Engineer: An arginine on one of the target's helices stands out at this site, with a charged tip and a long, greasy stem. What proteins are we looking at?

Analyst: The target is a nucleotide-binding protein of the UspA family, possibly a single domain of it, and the binder is a nanobody. Both the structures and the changes in binding are a computer model's predictions, not measurements.

Engineer: Here is the target: MYSDVLMPTDGSRSANGALRHVIEIASQWDATLHVLYVVDTRLARSGPLLETLRDEGRRAVRDVEVAGTQAGLTVVTEVTEGTPHEVILDYASGHGVDMIVMGTHGRTGLDRVVIGSVAERVVRQSPVPVLTVRFREP

And the starting nanobody: QVQLVESGGGLVQAGGSLRLSCAASGIIISYYLMAWYRQDPGKQRALVARILFGGRTKYDDSVKGRFTISRDNAKNTVHLQMNSLKPEDTAVYYCNAFDPFELENYWGQGTQVTVSS

Numbering runs sequentially along each chain, with no antibody scheme. How do they meet?

Analyst: The arginine is target R20, on a helical stretch with L19, I23, E24, S27 and Q28. Another helix supplies D63, V66, A67, Q70 and A71. The binder's CDR2 lies mainly against the first, CDR3 reaches the second, and CDR1 touches both. Each variant is compared with the parent, the best design so far.

Engineer: What happens with R to S at position 50 and L to Y at position 103?

Analyst: Predicted affinity decreases. In the parent, R50 in CDR2 hydrogen-bonds to the backbone of target Q70 and rests against A71, while L103 in CDR3 touches target D63. Serine is probably too short for that bond, and tyrosine may crowd the helix. But the variant has no reliable modelled pose, and either mutation could be responsible.

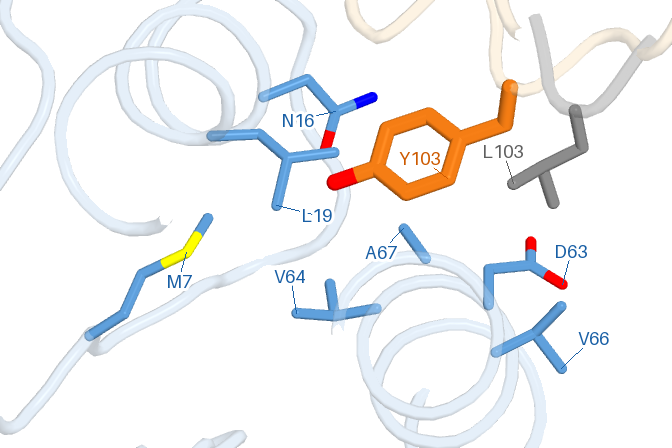
L to Y at position 103 near target D63, V66 and A67, with the old side chain gray, the new one orange and target residues blue. Here and below, any dashes link polar atoms that lie close in one sampled model; only those that persist from model to model count as bonds in the text.

Engineer: And L to R at position 52 with F to N at position 53, both in CDR2?

Analyst: This pair also lowers predicted affinity. Binder L52 only grazes target E24, S27 and A71, but F53 lies across R20, I23 and E24, and its backbone hydrogen-bonds to E24. The new contacts are too uncertain to describe. Trading two hydrophobic side chains for polar ones plausibly leaves that surface poorly covered.

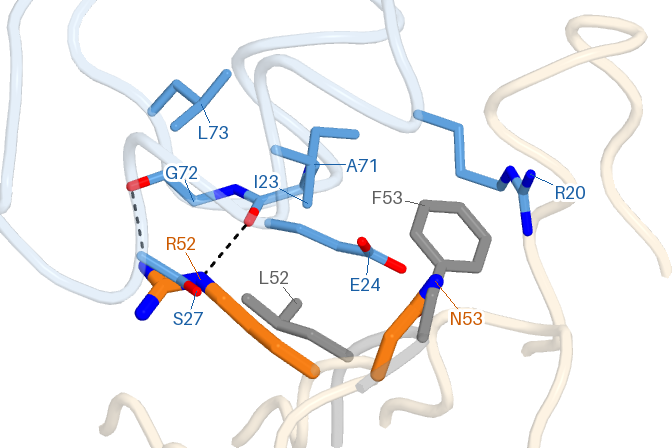
L to R at position 52 and F to N at position 53, with target R20, I23, E24, S27 and A71.

Engineer: What about L to F at position 33 with F to R at position 53?

Analyst: Predicted affinity goes down, and the model cannot place the variant with confidence. Binder L33 in CDR1 sits against target A71, where a ring might not fit. Arginine at 53 could in principle pair with target E24, but it would also bring positive charge near R20. The two effects cannot be separated.

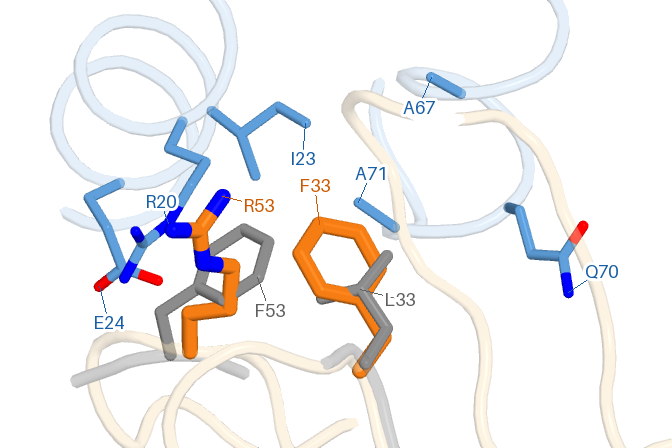
L to F at position 33 and F to R at position 53, laid onto the parent's pose near target R20, E24, Q70 and A71.

Engineer: Suppose position 53 keeps a ring, with F to H as the only mutation?

Analyst: There is again a decrease in predicted affinity, this time attributable to position 53. No dependable pose emerges. Histidine is smaller and more polar, so I infer that phenylalanine better suits target I23 and the hydrocarbon stems of R20 and E24.

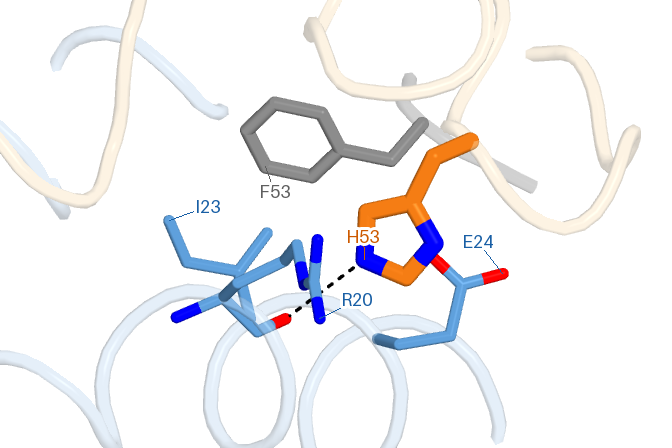
F to H at position 53, beside target R20, I23 and E24.

Engineer: How does Y to F at position 31 fare?

Analyst: Predicted affinity falls. Binder Y31 in CDR1 leans on target R20, and the mutation removes only its hydroxyl. A polar group may be useful beside that arginine, but the variant's placement is uncertain and the parent's contacts don't establish a cause.

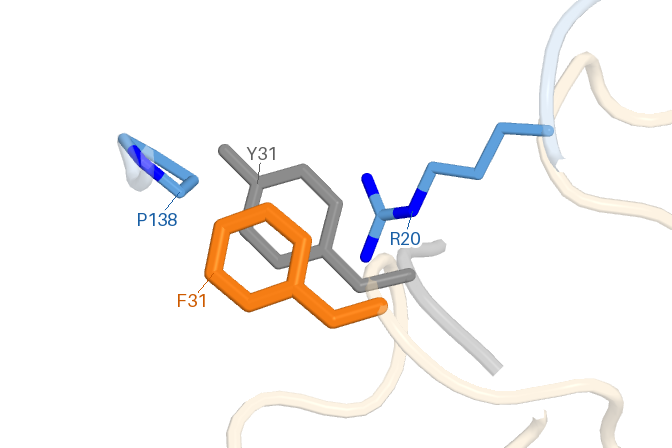
Y to F at position 31, with target R20 and P138.

Engineer: What does E to T at position 102 do?

Analyst: It increases predicted affinity. Binder E102 in CDR3 forms a salt bridge with target R13, whereas threonine makes no consistent contact. Next door, binder F101 leaves target F135 and meets L19, and binder L33 gains contact with target Q70. Perhaps giving up the salt bridge lets the loop settle against the helices. T102 is carried forward.

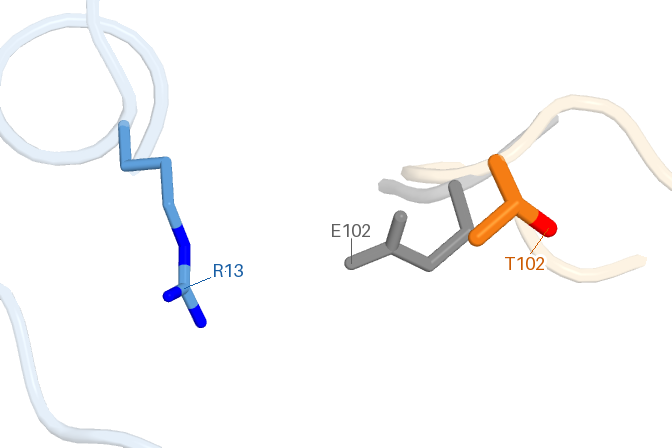
E to T at position 102, shown with target R13.

Engineer: And in the same loop, P to I at position 100?

Analyst: Predicted affinity rises. Proline only brushes target L19 and A67, while isoleucine nestles against L19, R20, I23 and A67, spanning both helices. Binder F53 loses its contact with I23, but filling this largely hydrophobic space apparently outweighs that. I100 joins the parent.

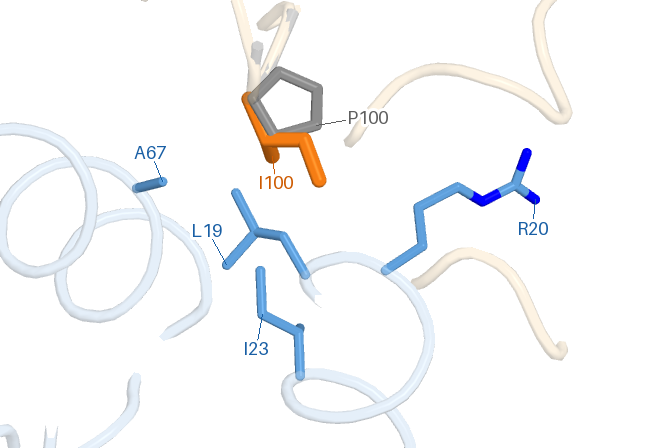
P to I at position 100, among target L19, R20, I23 and A67.

Engineer: What about F to W at position 53 together with F to W at position 98?

Analyst: The decrease in predicted affinity is large. In the parent, F53 covers target R20 and E24, and F98 in CDR3 lies against target A67 and Q70. Tryptophan may be too bulky at one or both positions, though without a trustworthy pose that remains a guess.

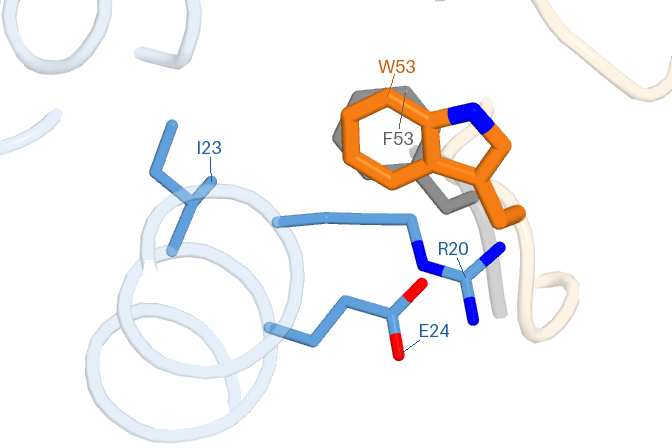
F to W at position 53, next to target R20, I23 and E24.

Engineer: How about S to K at position 30 with F to Y at position 101?

Analyst: Predicted affinity is essentially unchanged, so the parent stays. Binder S30 in CDR1 has a backbone hydrogen bond to target R20, which dwindles to a glancing contact with lysine. Tyrosine at 101 touches target L19 and R20 just as phenylalanine does. Both mutations may be tolerated, or their effects may cancel.

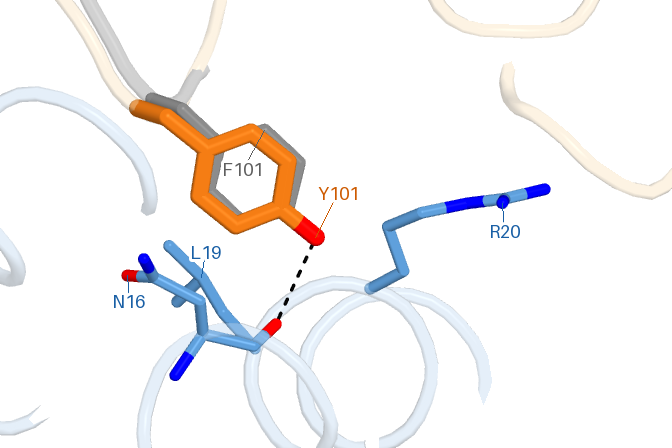
F to Y at position 101, near target N16, L19 and R20.

Engineer: What comes of L to V at position 103?

Analyst: It decreases predicted affinity. In the present parent, L103 reaches target D63, V66 and A67. Valine keeps D63 and V66 but loses A67, which suggests that leucine's extra length matters here.

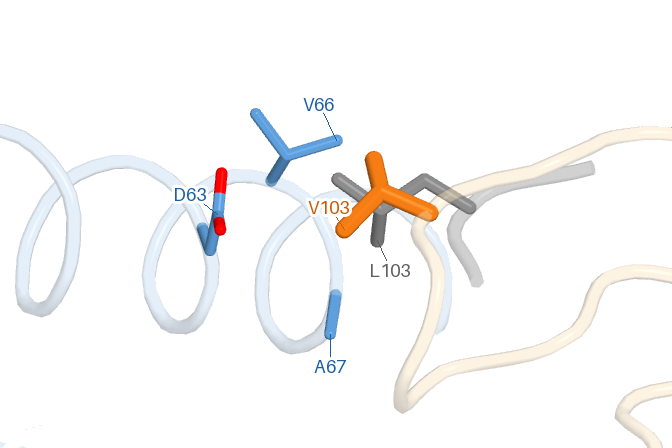
L to V at position 103, facing target D63, V66 and A67.

Engineer: And F to L at position 98?

Analyst: Predicted affinity drops sharply. Binder F98 lays a flat ring over target A67 and Q70, and with leucine the model finds no convincing arrangement. Since this mutation stands alone, hydrophobicity seems insufficient at 98. Phenylalanine's size and shape probably count, which also fits the earlier tryptophan pair.

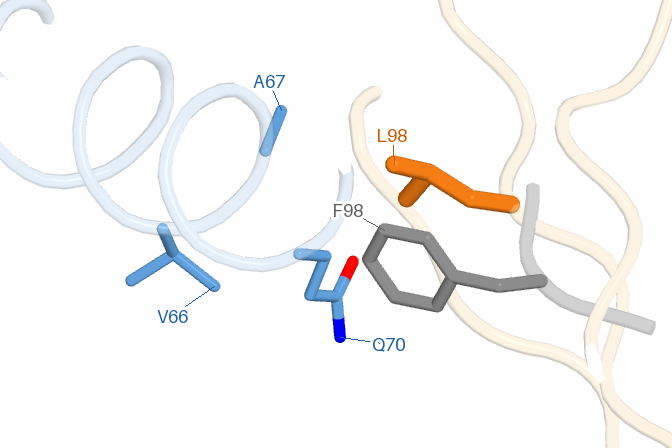
F to L at position 98, with target V66, A67 and Q70.

Engineer: Back in CDR2, what about G to I at position 54 and R to I at position 56?

Analyst: Predicted affinity holds about level, and neither is kept. Binder I54 retains glycine's backbone hydrogen bond to target E24 and adds side-chain contact there. R56 touches target S27 and Q28 and bonds to the S27 backbone, whereas I56 touches E24 and Q28 without that bond. Binder R50 gains a hydrogen bond to the target A71 backbone, and binder K58 gains one to the S27 backbone, plus a salt bridge with target D30. These additions bring no net benefit.

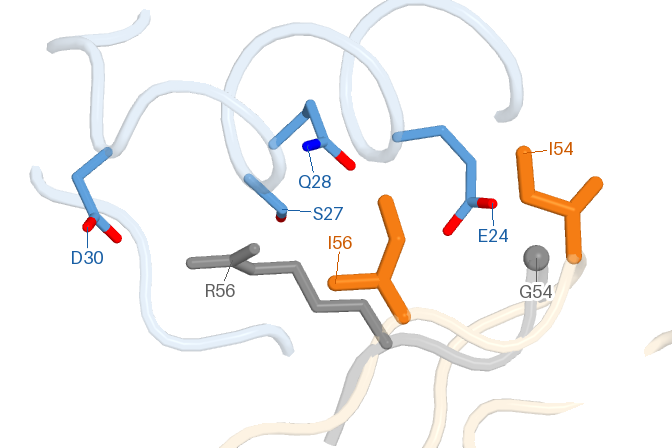
G to I at position 54 and R to I at position 56, near target E24, S27, Q28 and D30.

Engineer: What happens with Y to D at position 31 and F to Y at position 101?

Analyst: Together they increase predicted affinity, and both are carried forward. Binder Y31 only skims target R20 in this parent, but aspartate forms a salt bridge with it. Y101 keeps its contact with target L19 and loses R20. The charge pair is a plausible explanation, consistent with phenylalanine faring poorly at 31, although no variant isolates it.

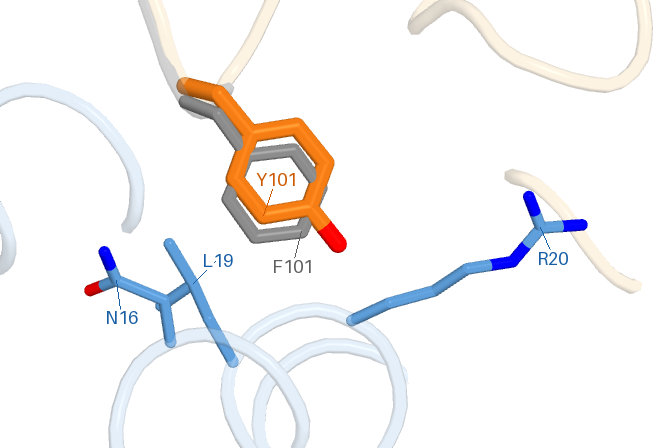
F to Y at position 101, beside target N16, L19 and R20.

Engineer: And R to I at position 56 with N to H at position 105?

Analyst: Predicted affinity increases, so both enter the parent. Binder I56 rests against target S27 and Q28, as the arginine does. In CDR3, N105 hydrogen-bonds to target Q70, while histidine only just reaches it. These contacts don't explain the gain. I56 also appears in an earlier neutral pair, so neither mutation can take the credit alone.

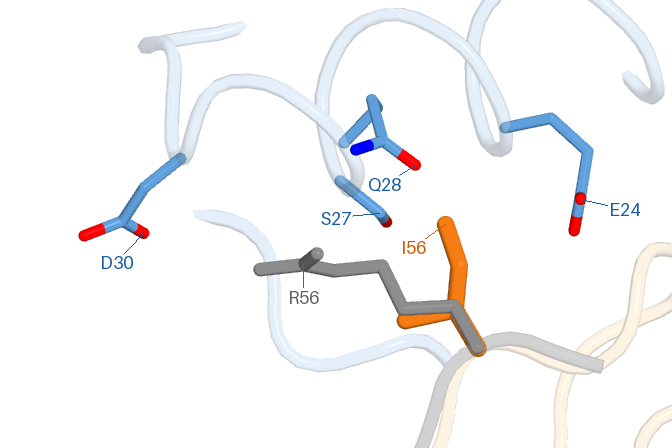
R to I at position 56, with target E24, S27, Q28 and D30.

Engineer: What about G to R at position 54 and G to D at position 55?

Analyst: There is no appreciable change in predicted affinity, and the parent stands. Binder R54 lies against target E24 in place of glycine's backbone hydrogen bond, with no salt bridge despite the opposite charges. G55 scarcely meets E24, and D55 has no lasting contact. Binder F53 regains target I23 but loses its own backbone bond to E24, so gains and losses may balance.

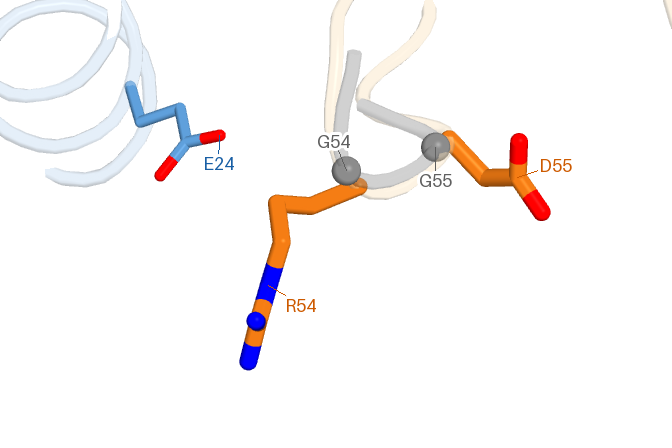
G to R at position 54 and G to D at position 55, near target E24.

Engineer: Which design comes out best overall?

Analyst: The one carrying D31, I56, I100, Y101, T102 and H105. Its predicted affinity is far higher than the starting design's, and its interface is modelled with confidence.

Its sequence is: QVQLVESGGGLVQAGGSLRLSCAASGIIISDYLMAWYRQDPGKQRALVARILFGGITKYDDSVKGRFTISRDNAKNTVHLQMNSLKPEDTAVYYCNAFDIYTLEHYWGQGTQVTVSS

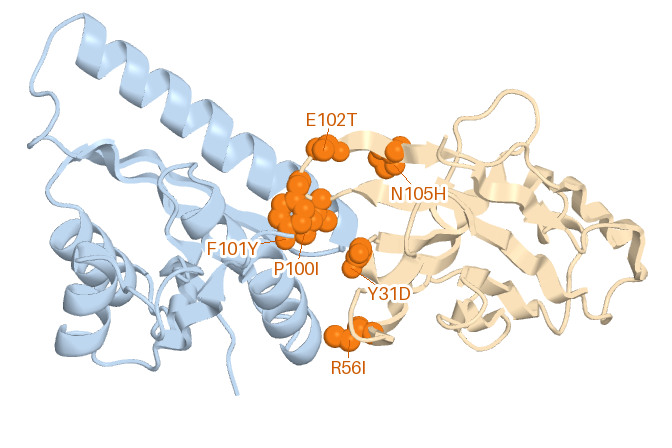
The final complex, with the target pale blue, the binder pale orange and side chains that differ from the start as orange spheres.

Engineer: So what does this target want from a binder?

Analyst: The predictions favor well-fitted hydrophobic side chains across the two helices: isoleucine at binder position 100 between target L19, I23 and A67, phenylalanine at 98 over A67 and Q70, phenylalanine at 53 over R20 and E24, and leucine at 103 long enough to reach A67. Around these, the best design pairs D31 with target R20, sets Y101 against L19, and uses R50 and K58 to bond to the backbone at Q70 and A71.

The predictions disfavor polar replacements at 53, leucine at 98, valine at 103, phenylalanine at 31, and tryptophan at 53 and 98 together. Larger side chains at 54 bring no net gain in the pairs tried, and the salt bridge from 102 to target R13 is not worth preserving. Here the modelled affinity seems to depend more on how side chains fit the helices than on collecting polar bonds.